# Mutational analysis of a minibinder against a BadM/Rrf2 family regulator

## The starting design

The starting design was a 64-residue minibinder directed at a BadM/Rrf2 family transcriptional regulator from Clostridia. All structures and effects on binding described here came from computation rather than experiment.

Target sequence: MRLTQASDYALRIVLHLSKKKGVVVEADTISEEEKIPKRFLLKICRDLIKAGIIESARGKNGGYVLAKNPEDITMKDVILAVEGTLALNRCQIDPSACSKRATGYCAVHKAFSSVMEIVAKEFEKYNFAELAKMDGN

Starting binder: GEREYRRRLRRFYREVRRYLRRQGASFEDGDIDFVVEVWMDENDVESLSEANFEEILEALREFQ

Computed backbone of the complex, before any changes:
Amino acid sequence: MRLTQASDYALRIVLHLSKKKGVVVEADTISEEEKIPKRFLLKICRDLIKAGIIESARGKNGGYVLAKNPEDITMKDVILAVEGTLALNRCQIDPSACSKRATGYCAVHKAFSSVMEIVAKEFEKYNFAELAKMDGN
Amino acid sequence: GEREYRRRLRRFYREVRRYLRRQGASFEDGDIDFVVEVWMDENDVESLSEANFEEILEALREFQ
């Protein structure tokens, strides 16, 4: 399984902000330090704001800060904010992509759903307070 | 219209596949969709019928 590049960027952004302990960080700073092109950073941050994970701060250059304590933010939260869902194939995301007319009746779809529930539970085990401590060591 | 939008969409994905083959790269379909959304947001466009294919392809190159 491979997460999208957007998910990788989102995880880096939230980890960066988690290490700053509530300090507002400018978009250019995150872009430069995490090596995320600014145009993609801005879009991902809008998704994270919509999900209630970060908030924007108005000011001279603008910036971002966590909207919650890092211990209340999991890897699952961040990935879902960008991906919308955790899926192994397009059939789980878009029923029209399935050659069998209805994904609810596809045995393969059911198997993928079960596997993805396990993966989602594993992502819930990692919060950003813990991730920030691990990365700092 | 709808017909023109679908023609531009098919052409766009055909060119993306050609680009990927030349670069030896692979994408998740979600990466392509994400880059397209970024371009549309930047240009206040709601439909690919108004899309600038060259700019979107350039953005896709940056995403890699």
């Amino acid at each position: 399984m491979r997460l999208t590049q957007a998910s990788d960027y989102a995880l880096r952004i939230v980890l960066h902000l988690s290490k700053k302990k509530g300090v507002v960080v400018e978009a250019d700073t995150i872009s430069e330090e995490e090596k995320i092109p600014k145009r993609f950073l801005l879009k991902i941050c809008r998704d994270l704001i919509k999900a209630g994970i970060i908030e924007s701060a108005r000011g001279k250059n603008g910036g971002y800060v966590l909207a919650k304590n890092p211990e209340d933010i999991t890897m699952k939260d961040v990935i879902l904010a960008v991906e919308g869902t955790l899926a192994l194939n397009r059939c789980q995301i878009d029923p029209s992509a399935c050659s069998k007319r209805a994904t609810g009746y596809c045995a393969v779809h059911k198997a993928f759903s079960s596997v993805m529930e396990i993966v989602a539970k594993e992502f819930e085990k990692y919060n950003f307070a813990e991730l920030a401590k691990m990365d700092g060591n | 219209g709808e017909r023109e939008y679908r023609r531009r969409l098919r052409r766009f994905y055909r060119e993306v596949r050609r680009y990927l083959r030349r670069q030896g790269a692979s994408f998740e379909d979600g990466d392509i969709d994400f880059v397209v959304e970024v371009w549309m947001d930047e240009n206040d466009v709601e439909s690919l019928s108004e899309a600038n294919f060259e700019e979107i392809l350039e953005a896709l190159r940056e995403f890699q």

The binder met the target through helices 2 and 3. Its F34, V38 and F63 packed around target F40, with both phenylalanines also reaching target A6. Four acidic binder residues formed salt bridges to the target: E37 to K43, D41 to R46, and both E42 and E62 to R39. Binder D31 lay against target T4 and Q5.

Each candidate was built on, and compared with, the best design so far, called the parent. All mutations were in the binder.

## Helix 2 and the preceding loop

The first candidate was D31Y+E42N, both in helix 2. D31 had packed on target T4 and hydrogen-bonded to the backbone of target Q5, while E42 had paired with target R39. The combination was predicted to weaken binding greatly, and no reliable pose emerged. Losing either carboxylate, or adding the bulk of tyrosine, could have been responsible.

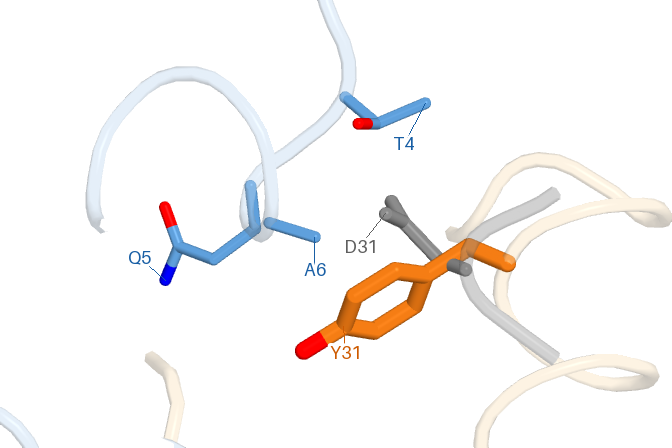
D31Y overlaid on the parent's pose near target T4, Q5 and A6, with the old side chain gray, the new one orange and target residues blue. Throughout, dashed lines are the polar contacts of just the one model drawn; the text follows the consensus of the predictions, so the two can differ.

E42R altered only the glutamate paired with target R39. It too was predicted to weaken binding severely, leaving the binder's placement uncertain. Arginine probably turned an attraction into a repulsion on this positively charged face of the target.

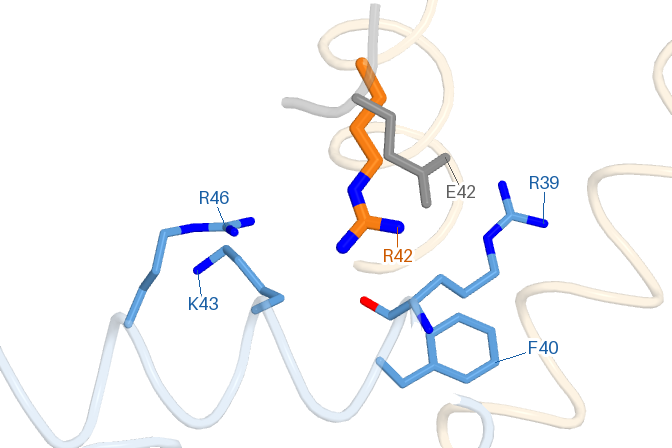
E42R overlaid on the parent's pose, with target R39, F40, K43 and R46.

In E28S+V38L, the loop residue E28 had only grazed target R2, whereas V38 in helix 2 had packed against target R39, F40 and K43. This pair was predicted to weaken binding, and its contacts could not be assigned. The larger leucine may have crowded the interface, but its effect was not separated from that of the serine.

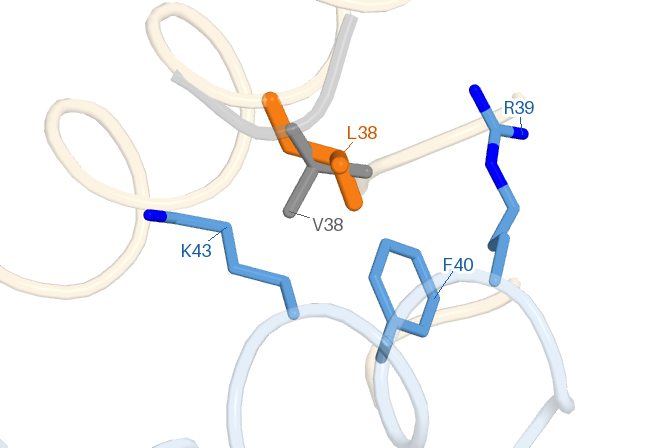
V38L with target R39, F40 and K43.

D31E added one methylene to the side chain beside target T4 and Q5. Predicted binding was essentially unchanged, and the parent was retained. Glutamate kept both the T4 packing and the Q5 backbone hydrogen bond, and binder V35 gained contact with target F40. Target Q5 lies at the start of a helix, where free backbone NH groups often welcome a carboxylate, which may explain why either acid served.

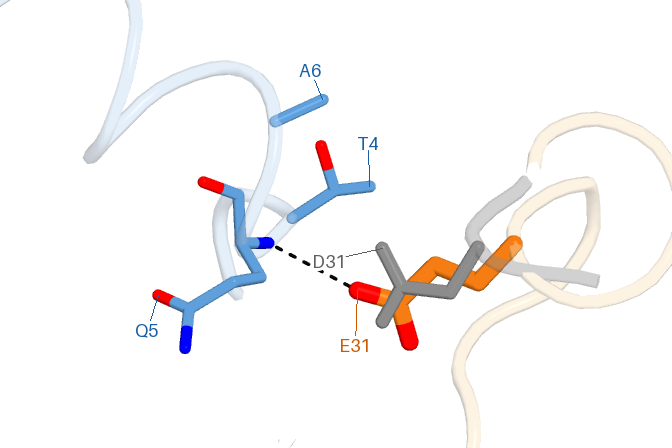
D31E with target T4, Q5 and A6.

D31H+E42Q replaced the acids facing target Q5 and R39 with polar, largely uncharged residues. Together they were predicted to weaken binding and gave no dependable pose. Glutamine has roughly the shape of glutamate but cannot form a salt bridge, although the histidine may also have contributed.

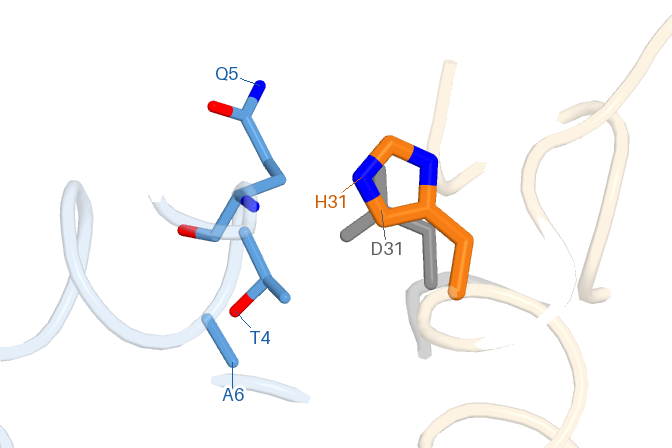
D31H with target T4, Q5 and A6.

## Acidic positions across helices 2 and 3

E62F changed a helix 3 residue that formed a salt bridge with target R39 and packed on target F40. The mutation was predicted to weaken binding sharply, with no well-defined complex. Any aromatic packing the ring could offer apparently failed to compensate for the lost charge pair.

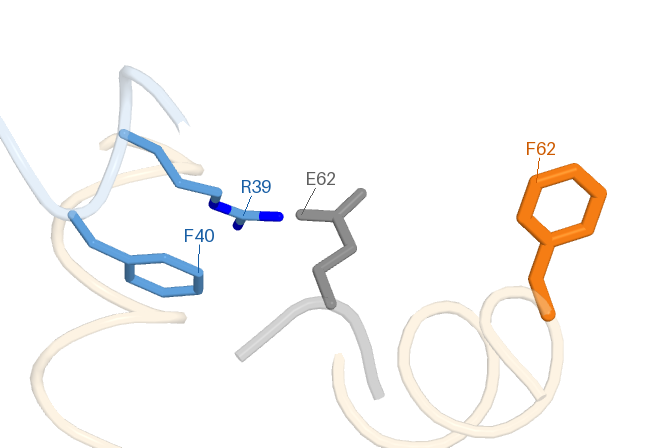
E62F overlaid on the parent's pose, with target R39 and F40.

D31L put a hydrocarbon side chain in place of the aspartate that touched target T4 and bonded to the Q5 backbone. Leucine was predicted to weaken binding, and the pose was unresolved. It cannot accept a hydrogen bond through its side chain, so the contrast with D31E suggested that this position needed polar chemistry more than packing.

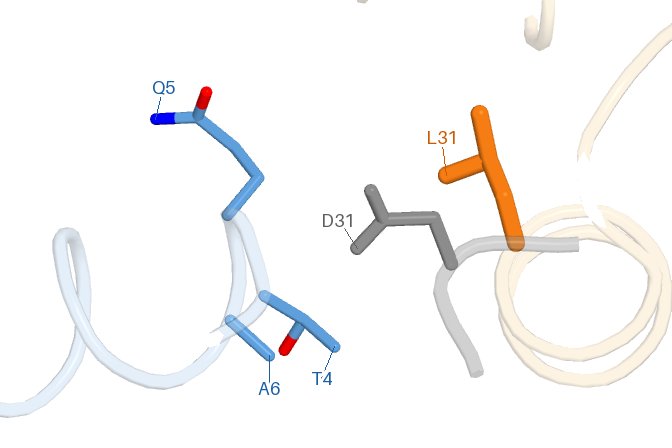
D31L with target T4, Q5 and A6.

E42H+A59G combined a change to the helix 2 partner of target R39 with one in helix 3, where A59 lightly brushed target R39 and F40. These mutations were predicted to weaken binding substantially, and the model did not settle on a placement. Histidine would remove the salt bridge and glycine tends to destabilize helices, so either could have been costly.

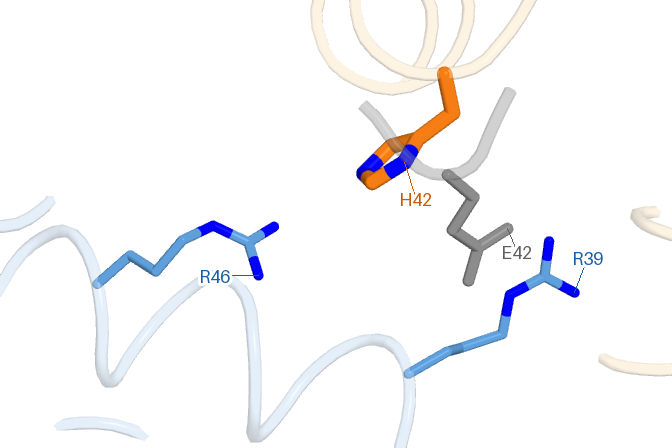
E42H overlaid on the parent's pose, with target R39 and R46.

D31E+E42R joined two earlier mutations, at the contacts with target T4 and Q5 and with target R39. This candidate was predicted to weaken binding by a wide margin and lacked a trustworthy pose. Because D31E alone had been neutral and E42R alone very unfavorable, the charge reversal was the likely cause.

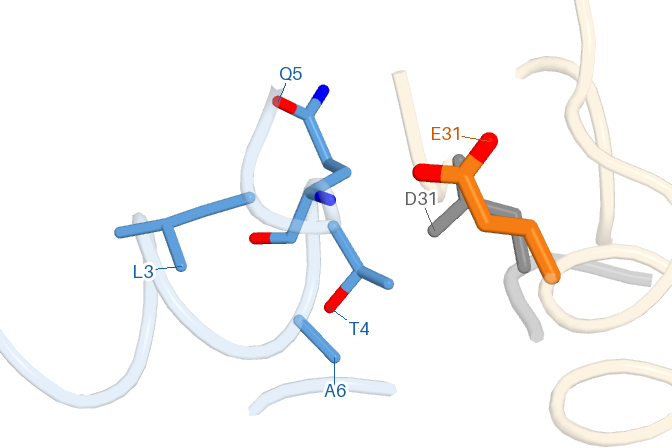
D31E overlaid on the parent's pose, with target L3, T4, Q5 and A6.

E62K reversed the charge of the helix 3 residue touching target R39 and F40. It was predicted to weaken binding drastically, and no new contacts could be established. With phenylalanine and lysine both disfavored, position 62 appeared to depend on its negative charge, as position 42 did.

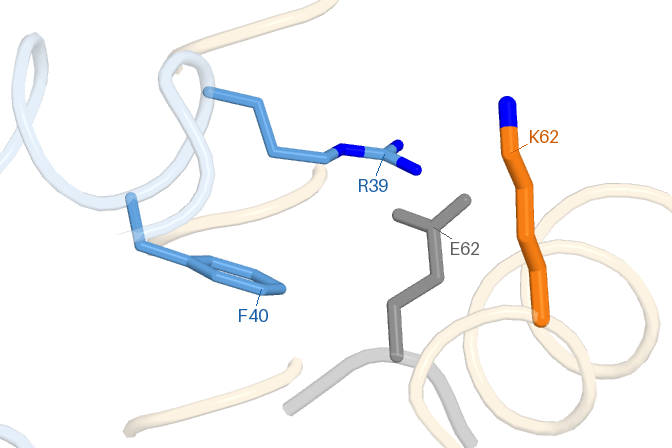
E62K overlaid on the parent's pose, with target R39 and F40.

## The patch around target F40

F34Y+E62K added a hydroxyl to the helix 2 ring that packed on target A6, F40, K43 and I44, while replacing the helix 3 partner of target R39. The pair was predicted to weaken binding greatly, without a credible pose. E62K had already produced a large loss alone, so little could be inferred about tyrosine.

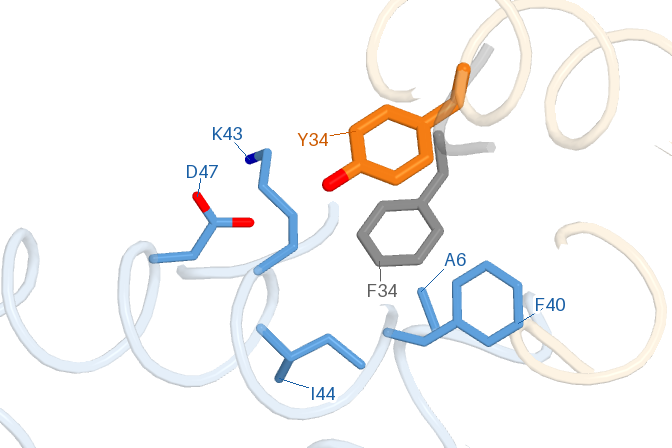
F34Y overlaid on the parent's pose, with target A6, F40, K43, I44 and D47.

D31T+E62F exchanged the aspartate at target T4 and Q5 and the glutamate at target R39 and F40. Again the mutations were predicted to weaken binding severely, and the docking was uncertain. E62F could account for this by itself, leaving the effect of threonine unknown.

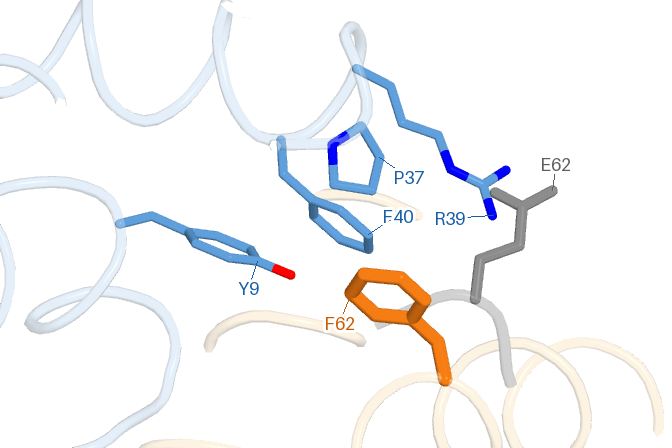
E62F with target Y9, P37, R39 and F40.

F63H altered a helix 3 residue that packed on target Q5, A6, Y9 and F40 and hydrogen-bonded to Q5 through its own backbone. Histidine was predicted to weaken binding and yielded no firm pose. Its smaller, more polar ring was probably a poorer match for this largely nonpolar surface.

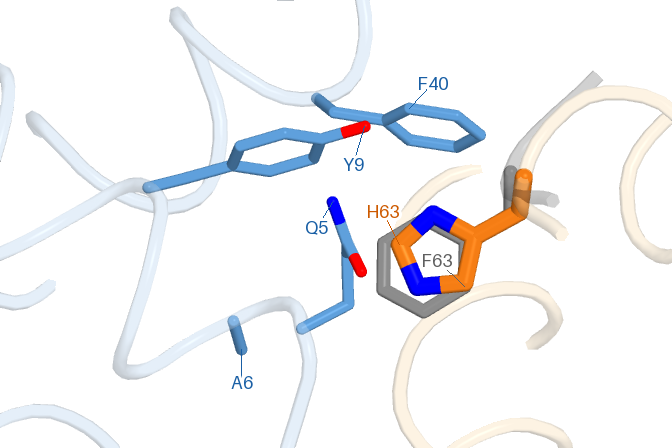
F63H with target Q5, A6, Y9 and F40.

F34K introduced a flexible, charged side chain where the ring had met target A6, F40, K43 and I44. This was also predicted to weaken binding, with the binder's position left in doubt. Lysine would give up aromatic packing and bring a positive charge near target K43, both plausible penalties.

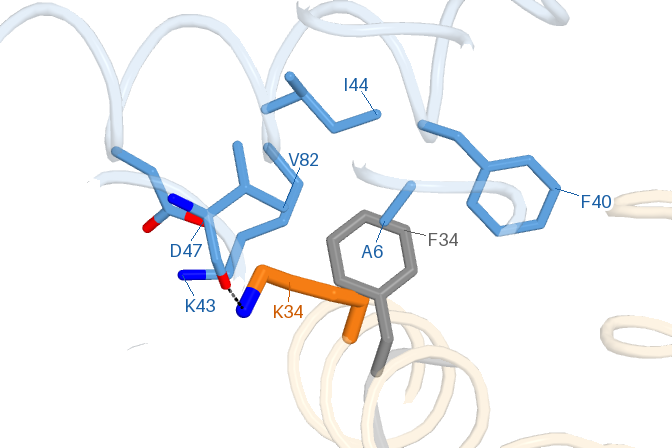
F34K with target A6, F40, K43, I44, D47 and V82.

## The loop and neighboring helices

E28L+E54A changed the loop glutamate that skimmed target R2 and a helix 3 glutamate with no persistent target contact. The candidate was predicted to strengthen binding greatly and became the new parent. L28 now packed on target R2, while A54 still made no lasting contact. Leucine may have rested against the nonpolar stem of the arginine, and alanine may have stabilized helix 3, but neither mutation was tested alone.

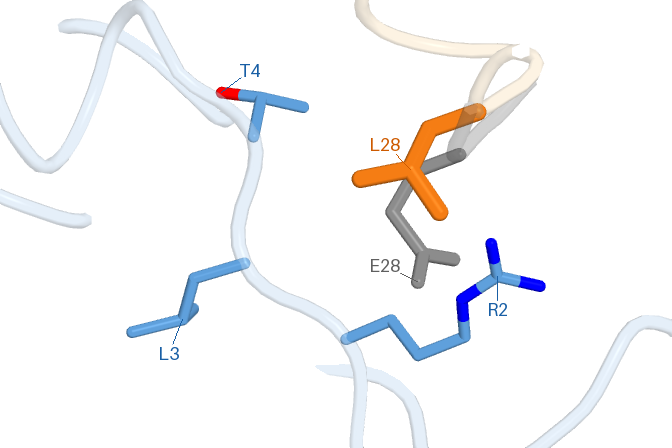
E28L with target R2, L3 and T4.

On this parent, F34L replaced the ring contacting target A6, F40, K43 and I44 with a smaller hydrophobic group. It was predicted to weaken binding and was not kept. L34 retained target F40, K43 and I44 but lost A6. Elsewhere, binder L28 gained packing on target T4, and binder D31 gained packing on target Q5 and a hydrogen bond to the A6 backbone. These additions apparently did not compensate. Taken with F34K, the result suggested that the site favored a ring large enough to span the patch.

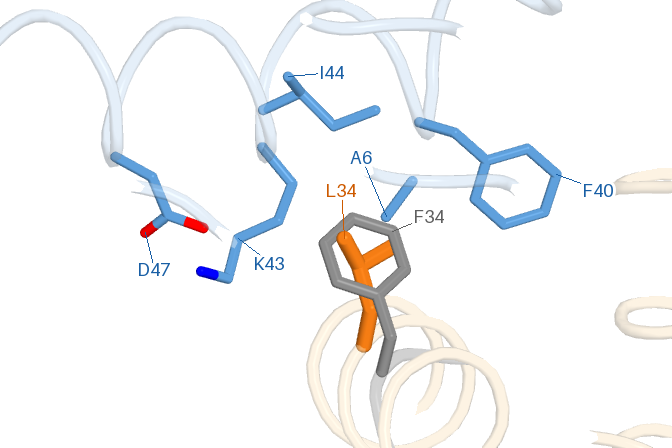
F34L with target A6, F40, K43, I44 and D47.

F53L, also built on E28L+E54A, changed a helix 3 residue that had no sustained contact with the target. The mutation was predicted to strengthen binding and was carried forward. L53 likewise made no regular contact, so the interface did not explain the gain. An effect on the binder's own packing was one possibility.

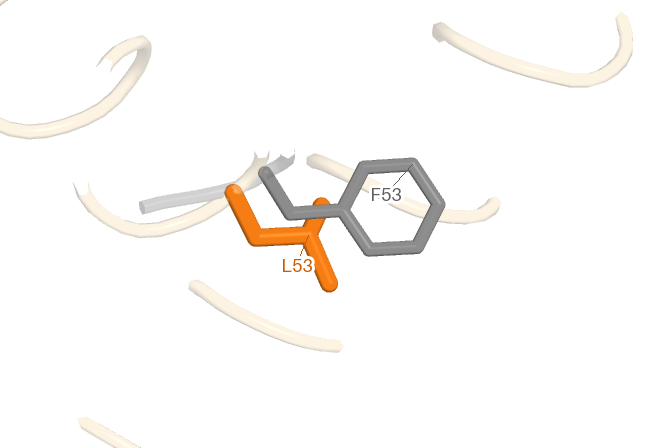
F53L, with no target residue close enough to be drawn.

## The final complex

The best design was E28L+F53L+E54A, which was predicted to bind far more strongly than the starting design.

Final binder: GEREYRRRLRRFYREVRRYLRRQGASFLDGDIDFVVEVWMDENDVESLSEANLAEILEALREFQ

Its interface was modelled with confidence. Binder F34 and F63 kept their packing partners, and the salt bridges from binder D41, E42 and E62 persisted. Binder E37 now packed on target K43 instead of forming a salt bridge, binder E62 also touched target P37, and the backbone of binder F63 bonded to target Y9 rather than Q5.

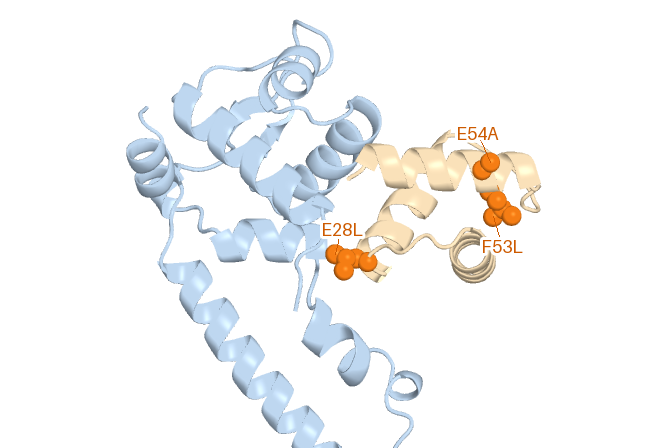
The final complex, with the target pale blue, the binder pale orange and side chains that differ from the start as orange spheres.

## What the target favors

The predictions favored phenylalanine at binder positions 34 and 63, covering the patch around target A6 and F40, and glutamate at 42 and 62, both paired with target R39. At binder position 31, either aspartate or glutamate suited the backbone of target Q5. Binder V38 packed on target F40 and K43 but was never varied alone, and binder E37 and D41, facing target K43 and R46, were not varied at all.

Leucine at binder position 28, against target R2, was favored in combination with alanine at 54. Leucine at 53 was favored without a direct contact.

The predictions argued most strongly against positive charge at binder positions 42 and 62, and against phenylalanine at 62. They also disfavored leucine at 31, lysine or leucine at 34, and histidine at 63. Overall, they favored an aromatic center bordered by acidic side chains.